# Antibody substitutions against a Flammeovirga DUF1844 protein

The antibody Fv studied here covers a mostly helical surface of a DUF1844 domain-containing protein from Flammeovirga. On this surface, glutamates and lysines lie among nonpolar side chains, including alanine, valine, isoleucine and phenylalanine.

Target sequence: MDENMIAMQFANAINTTEDENQIAAMMQSAFAMLQGMNLPEENVKGIASKVAEFLVTVEVEEGSQPEKNKAKAVETLKLLIGA

Starting design: VH: QVQLVQSGAEVKKPGSSVKVSCKASGGRIRKLIIGWVRQAPGQGLEWVGSVAPRYDILNYARKFQGRVTITADKSSNIAYMELTSLRFEDTAVYYCARLRPIRDRRDPSRIYYVLDVWGQGTTVTVSS VL: QSALTQPPSASGSPGQSVTISCTGTYNDGRDRELVSWYQQHAGKVPKLMIFEDDKRASGVPDRFSGSKSGNTASLTVSGLQAEDEADYYCSSDVRLFKPAVFGGGTKLTVL

Folding the sequences together gives this model.
Amino acid sequence: MDENMIAMQFANAINTTEDENQIAAMMQSAFAMLQGMNLPEENVKGIASKVAEFLVTVEVEEGSQPEKNKAKAVETLKLLIGA
Amino acid sequence: QVQLVQSGAEVKKPGSSVKVSCKASGGRIRKLIIGWVRQAPGQGLEWVGSVAPRYDILNYARKFQGRVTITADKSSNIAYMELTSLRFEDTAVYYCARLRPIRDRRDPSRIYYVLDVWGQGTTVTVSS
Amino acid sequence: QSALTQPPSASGSPGQSVTISCTGTYNDGRDRELVSWYQQHAGKVPKLMIFEDDKRASGVPDRFSGSKSGNTASLTVSGLQAEDEADYYCSSDVRLFKPAVFGGGTKLTVL
């Protein structure tokens, strides 16, 4: 499993979502699936951390849909990581 | 070009707190990631923590959890590091630095950071 | 747990080559470790010299080179000059959700 590639794909999906209110549910479903695959907790947190790093790295226009999506996504990711 | 200018030297008693500032110029702090590194006299560099202000992403070294608070004020363009319950061994120069994101050329799906711009350092002396 | 071990000192004469080692591993083992090198002259702030194991930062002379084999990264200073006298620190790759790790530092003396 390529954790970096998975994280990049999650970040891309977040950036293209049309409604930021879908982000929390989408991410909870995706990470629940990863946990259901019996990945160690550290690996799941590792993927979550990498998603957040991709989101922070990509510049987005202020007030844009991608910015709203990232704000919702980061809230969920911080809970997953315990940060 | 980004520059980081830190507050002046501080002398503190054990048990007190210190709050060091790091003002950014040449860039908006909300678009930066600020790390904090300290160096005790005659010693090496030690990670304290970081903040990505846009999303309030915080990273504290385990050694400092519970005693350190890192913040950023986007309106003044200043990041802060506050260390409480000071001990003699907290005597050090405290640096802020910009974390610049890099994509690994050998694996572009991988992101990591480097400390490429440093503040001038703030000497904190803890003495009775 | 991550620890980066450097020799406390190194020395060479002008014109010689000196290599400083940095040995250690990530605790989780999932990602390839990426090493950076920082130079600090006495009384000055650290300066990024090498990142991603072997890439020179902007403005760094090409007599500074990095390499990595297994769990050991190396900084080589060829054509040693007096101004290369400084402390050198390796670091692990910095991440947003994990603390960074620095080596203990190597004092390079130019004889």

All structures and binding effects below come from computation, and none has been measured. HC and LC mark the antibody's heavy and light chains, and target residues carry no chain label. Numbering runs sequentially along each chain. Each mutant is made from, and compared with, the best design so far, called the reference.

## LC L96→M and LC F97→I

Problem. In CDR-L3, LC L96 touches target E53 and V56 and makes a backbone hydrogen bond to E53. LC F97 rests against S49, A52, I81 and A83. What happens when they become methionine and isoleucine?

Solution. The pair is predicted to be severely damaging, so the starting design remains the reference. No reliable bound arrangement emerges. Isoleucine may be unable to cover the patch beneath the phenyl ring, although either substitution could be responsible.

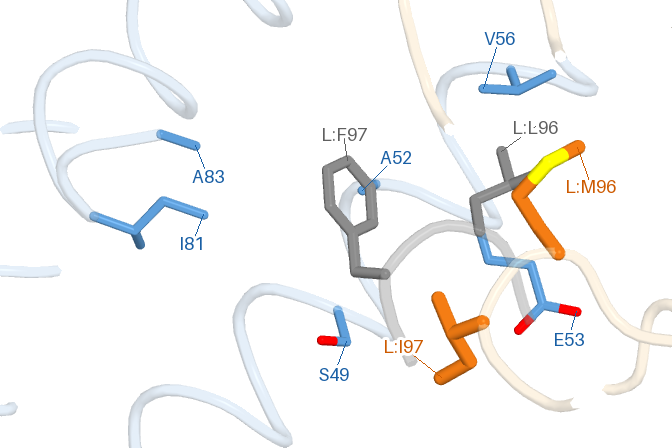
LC L96→M and LC F97→I near target S49, A52, E53, V56, I81 and A83, with old side chains gray, new ones orange and target residues blue. Only one of the repeated predictions is pictured each time, with dashes for its possible hydrogen bonds; the text goes by what most predictions agree on, which may be fewer bonds.

## LC D93→Q

Problem. LC D93, in CDR-L3, has no lasting contact with the target. Does replacing it with neutral glutamine matter?

Solution. Predicted binding is stronger, and this mutant becomes the reference. The glutamine makes no steady contact either. Elsewhere, HC S109 gains a hydrogen bond to target N4, and HC R110 approaches the similarly charged K50, while HC I57 leaves V74 and LC L96 leaves V56. Removing the charge may change how the loops settle.

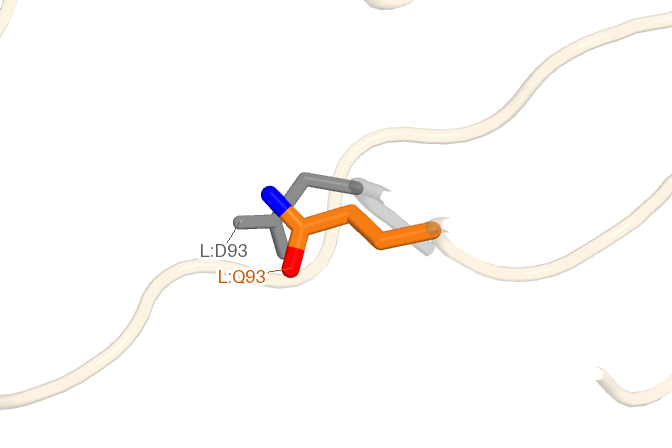
LC D93→Q, with no target residue near enough to draw.

## LC A100→G

Problem. LC A100, also in CDR-L3, does not consistently touch the target. What follows when glycine removes its methyl group?

Solution. The mutant scores far below the reference, and alanine stays. Among several shifts, HC Y55 loses a hydrogen bond to target K70 and LC F97 loses contact with E53, though the contacts with V74 and V56 return. Glycine's flexibility may unsettle a loop that positions other residues.

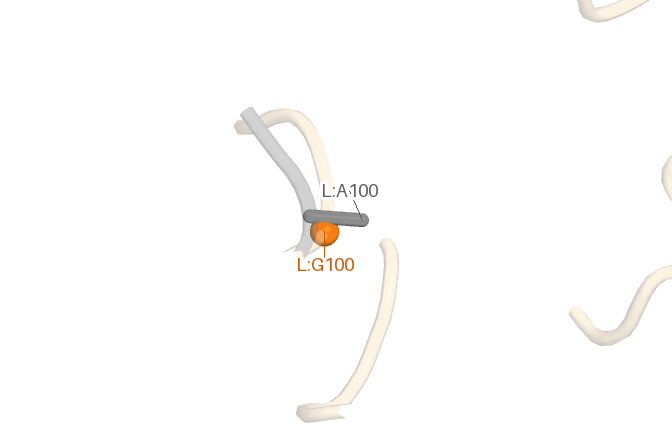
LC A100→G, with no target residue within drawing range.

## LC D31→N

Problem. LC D31, in CDR-L1, bonds to target N4 and K50 in the starting model but has no steady partner in the reference. How does asparagine, its uncharged counterpart, fare?

Solution. The substitution is predicted to be tolerated, with no clear gain, and is not kept. Asparagine likewise finds no steady partner, while HC R103 settles against target F54. The negative charge here appears dispensable.

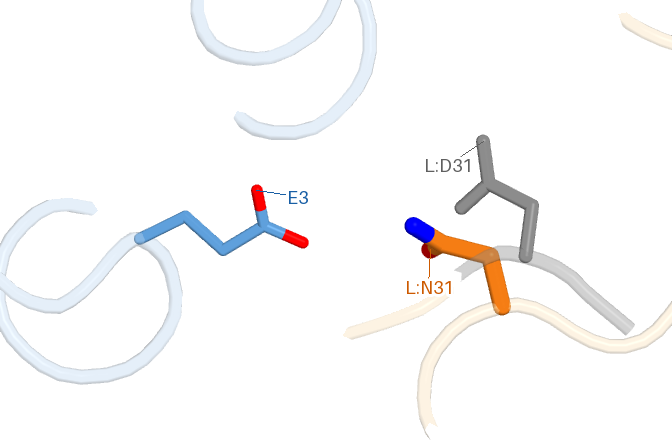
LC D31→N near target E3.

## HC D107→N and LC R95→Y

Problem. HC D107, in CDR-H3, grazes target N4. LC R95, in CDR-L3, lies against E53 and forms a salt bridge with it. What do asparagine and tyrosine do in their places?

Solution. Predicted binding is much weaker, and neither is retained. HC N107 hydrogen bonds to target D2, and LC Y95 still touches E53 but cannot form the salt bridge. The hydrogen bonds from HC Y55 to K70 and HC S109 to N4 also disappear. Depriving E53 of a polar partner is a plausible cause, but the two substitutions are not separated.

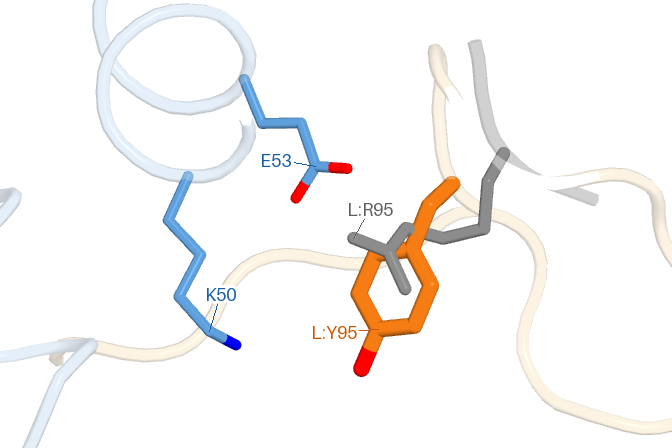
LC R95→Y beside target K50 and E53.

## LC K55→L

Problem. LC K55 sits in CDR-L2 without a regular target contact. What is the effect of a nonpolar leucine here?

Solution. Leucine is predicted to diminish binding, so lysine remains. It makes no steady contact itself, yet HC Y55 and HC S109 again lose their hydrogen bonds to target K70 and N4, while some nonpolar contacts form. The effect seems indirect, and the contacts do not reveal its route.

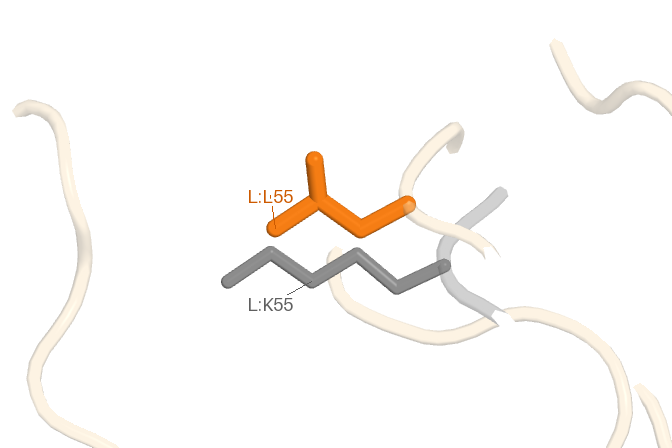
LC K55→L, with no target residue close enough to show.

## LC F97→W

Problem. In the reference, LC F97 nestles among target S49, A52, E53, I81 and A83. How does a larger aromatic side chain compare?

Solution. Tryptophan scores far below the reference and is discarded. The antibody can no longer be placed on the target with confidence. This single substitution shows that the position is sensitive in its own right, and suggests that the site accommodates a phenyl ring but not the bulkier indole.

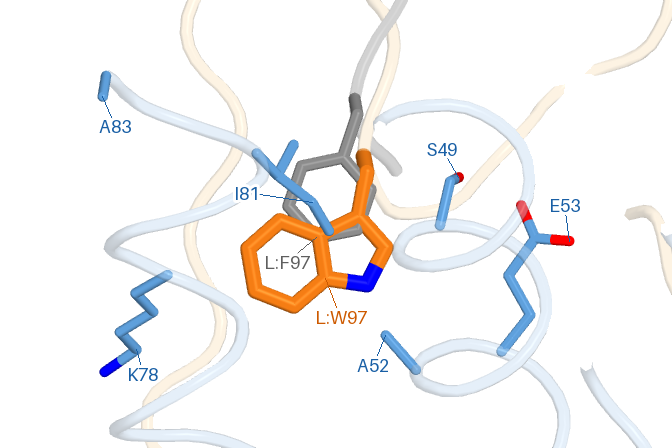
LC F97→W among target S49, A52, E53, K78, I81 and A83.

## HC R54→E and HC R100→P

Problem. HC R54, in CDR-H2, forms a salt bridge with target E67, while HC R100, in CDR-H3, has no stable target contact. What results from reversing the first charge and putting proline at the second position?

Solution. Together they are predicted to boost binding, and both enter the reference. HC E54 now sits near the similarly charged E67, and HC P100 makes no steady contact, so these contacts do not explain the gain. Proline might stiffen the loop, or a less positive antibody might suit the target's lysines. This mutant alone cannot assign the credit.

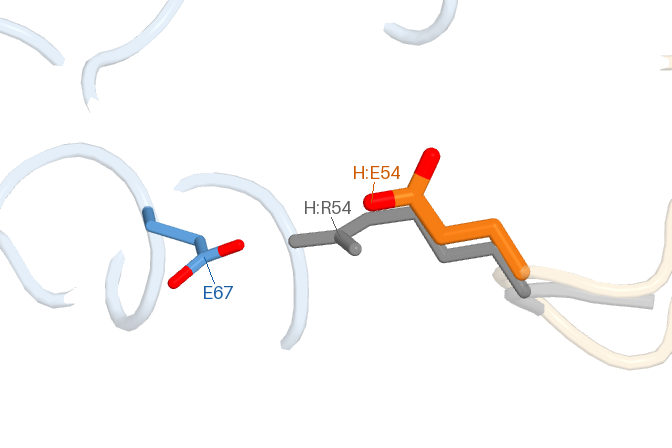
HC R54→E beside target E67.

## LC R95→G

Problem. LC R95 still leans on target E53 and pairs with its charge. What if the side chain is removed entirely?

Solution. Glycine is predicted to be damaging, and arginine is retained. LC G95 hardly reaches E53, although LC L96 regains contact with V56. The likely cost is the lost packing and polar bond, perhaps compounded by a looser backbone.

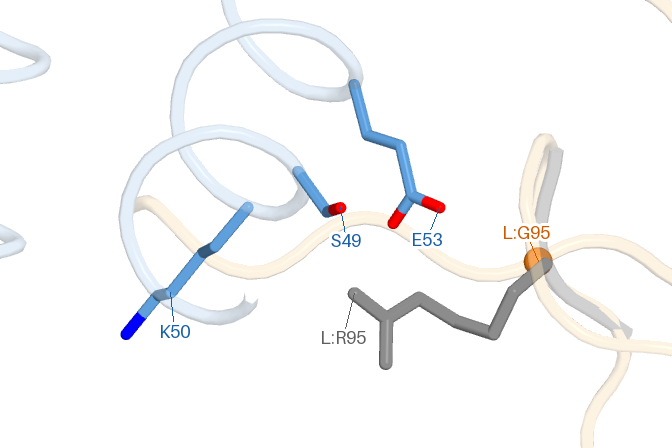
LC R95→G near target S49, K50 and E53.

## HC R103→H and HC S109→W

Problem. In CDR-H3, HC R103 brushes target F54, while HC S109 touches N4 and F54 and hydrogen bonds to N4. How do histidine and tryptophan fare here?

Solution. The mutant scores about level with the reference, which stays in place. HC H103 rests on F54, and HC W109 spreads over N4, A7, M8 and F54 without the hydrogen bond. The wider packing may simply offset the lost bond.

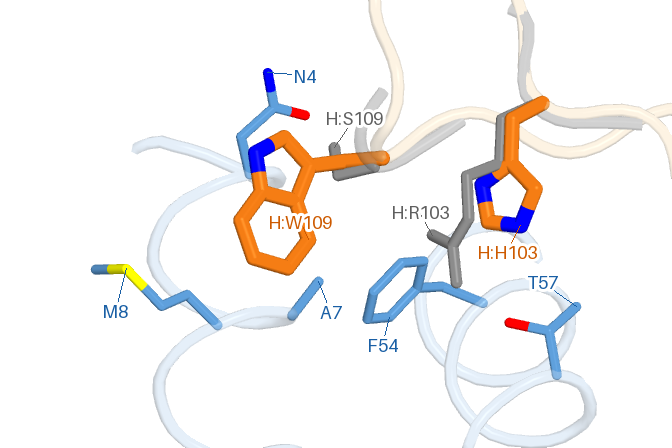
HC R103→H and HC S109→W with target N4, A7, M8, F54 and T57.

## LC L96→D and LC F97→L

Problem. LC L96 contacts target E53 and makes a backbone hydrogen bond to it. LC F97 now touches S49, A52, E53, K78, I81 and A83. What happens with aspartate and leucine?

Solution. The pair is predicted to diminish binding sharply and is dropped. The model yields no trustworthy complex. Aspartate may repel E53, and leucine may fit the ring's site poorly, but their separate costs are unknown.

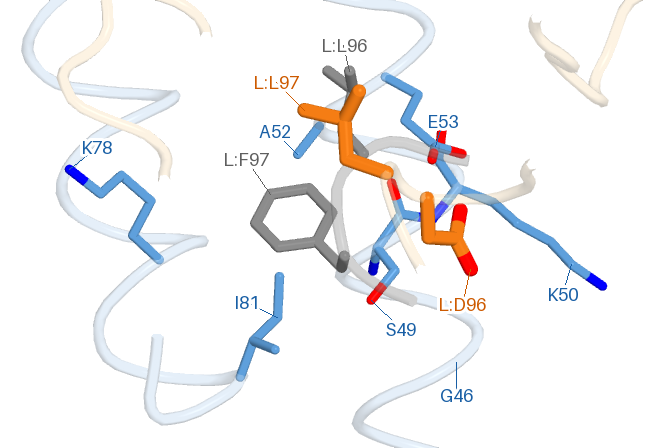
LC L96→D and LC F97→L, overlaid on the earlier design's pose, with target G46, S49, K50, A52, E53, K78 and I81.

## HC E54→R

Problem. HC E54 lies near another negative charge, target E67. What does restoring arginine do while HC P100 stays?

Solution. Predicted binding is far weaker, so glutamate is kept. Arginine recovers the salt bridge to E67 but also comes close to the positive K70, and that repulsion may outweigh the bridge. Because only one residue changes, glutamate itself is favored here, at least alongside HC P100. A salt bridge has to be judged together with its neighboring charges.

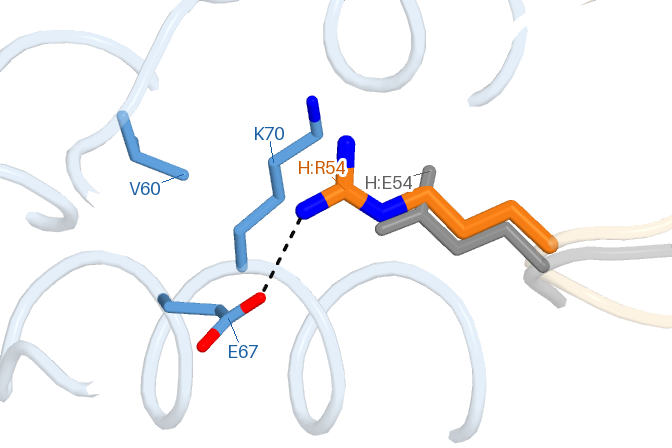
HC E54→R near target V60, E67 and K70.

## HC S109→T and LC R95→N

Problem. HC S109 hydrogen bonds to target N4 and touches F54, and LC R95 forms its salt bridge with E53. How do threonine and asparagine compare?

Solution. The pair is predicted to be tolerated, leaving the reference unchanged. HC T109 keeps the bond to N4 and adds contacts with A7 and M8. LC N95 lies against E53 and hydrogen bonds to it. Since neither tyrosine nor glycine forms such a bond, E53 may need a polar partner more than a charged one, though threonine could be masking a loss.

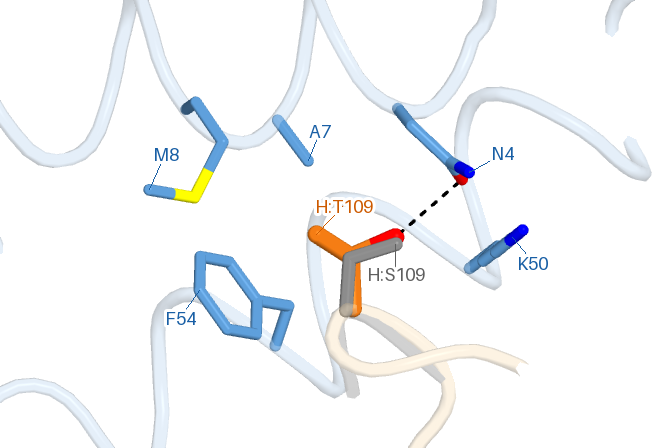
HC S109→T with target N4, A7, M8, K50 and F54.

## HC R103→T and HC I111→F

Problem. HC R103 only skims target F54, whereas HC I111, also in CDR-H3, sits against E53, F54 and T57. What follows from threonine and phenylalanine?

Solution. This mutant scores well below the reference, a large loss, and is set aside. HC T103 has no steady contact, and HC F111 keeps F54 and T57 but loses E53. A flat ring may fit this helix less well than branched isoleucine, although threonine may share the blame.

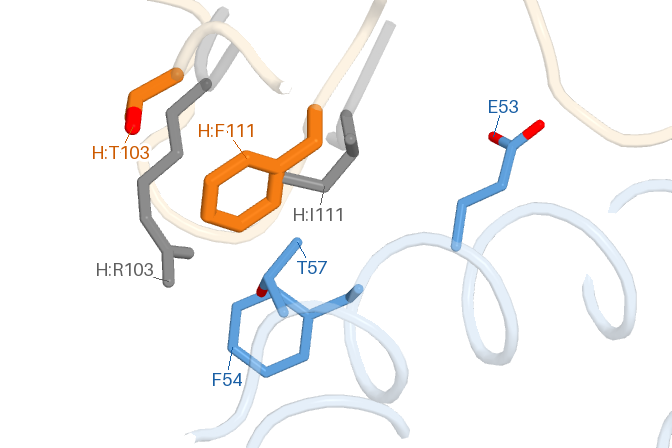
HC R103→T and HC I111→F beside target E53, F54 and T57.

## HC Y113→H

Problem. HC Y113, in CDR-H3, makes only glancing contact with target E53 in the reference. Does a smaller ring change anything?

Solution. Predicted binding is essentially unchanged, and tyrosine stays. Histidine has no lasting target contact, which suggests that the light touch on E53 contributes little.

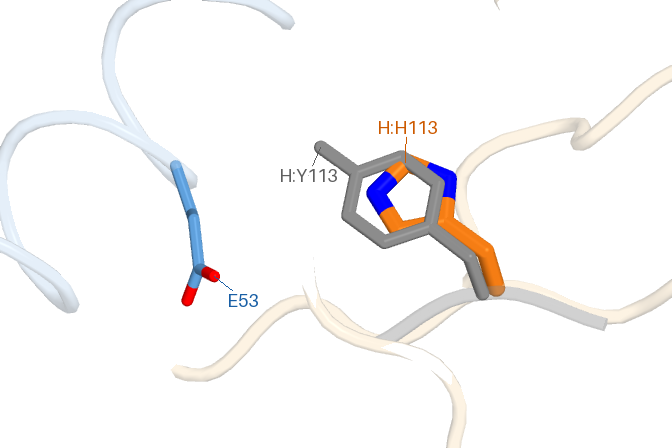
HC Y113→H near target E53.

## The resulting design

The best design carries LC D93→Q, HC R54→E and HC R100→P. It scores far above the starting design, and its interface is predicted with confidence.

Final sequence: VH: QVQLVQSGAEVKKPGSSVKVSCKASGGRIRKLIIGWVRQAPGQGLEWVGSVAPEYDILNYARKFQGRVTITADKSSNIAYMELTSLRFEDTAVYYCARLPPIRDRRDPSRIYYVLDVWGQGTTVTVSS VL: QSALTQPPSASGSPGQSVTISCTGTYNDGRDRELVSWYQQHAGKVPKLMIFEDDKRASGVPDRFSGSKSGNTASLTVSGLQAEDEADYYCSSQVRLFKPAVFGGGTKLTVL

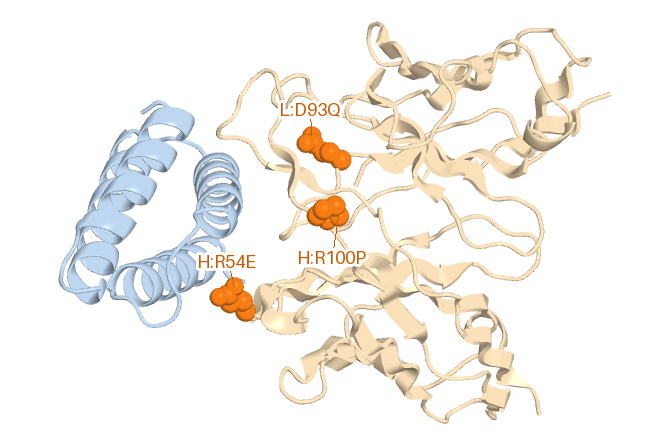
The whole final complex, with the target pale blue, the antibody pale orange and the side chains that differ from the start as orange spheres.

## What this target wants from a binder

The predictions favor phenylalanine at LC 97, against the patch around target A52, I81 and A83. Beside it, target E53 takes a backbone hydrogen bond from LC L96 and appears to prefer a polar bond from LC 95, supplied by arginine or possibly asparagine. Isoleucine at HC 111 covers target E53, F54 and T57.

In CDR-H2, HC Y55 lies across target V56, K70, A71 and V74. It is never substituted, but several lower-scoring mutants lose its hydrogen bond to K70. Glutamate is favored over arginine at HC 54 when HC P100 is present. Away from direct contact, the predictions favor glutamine at LC 93, alanine at LC 100 and lysine at LC 55. There appears to be more freedom at LC 31, HC 109 and HC 113.

The predictions argue against replacing LC F97, placing glycine at LC 95 or LC 100, and restoring arginine near target K70. An acid at LC 96 and aromatic rings at LC 95 or HC 111 are also suspect, though each is seen only in a double mutant.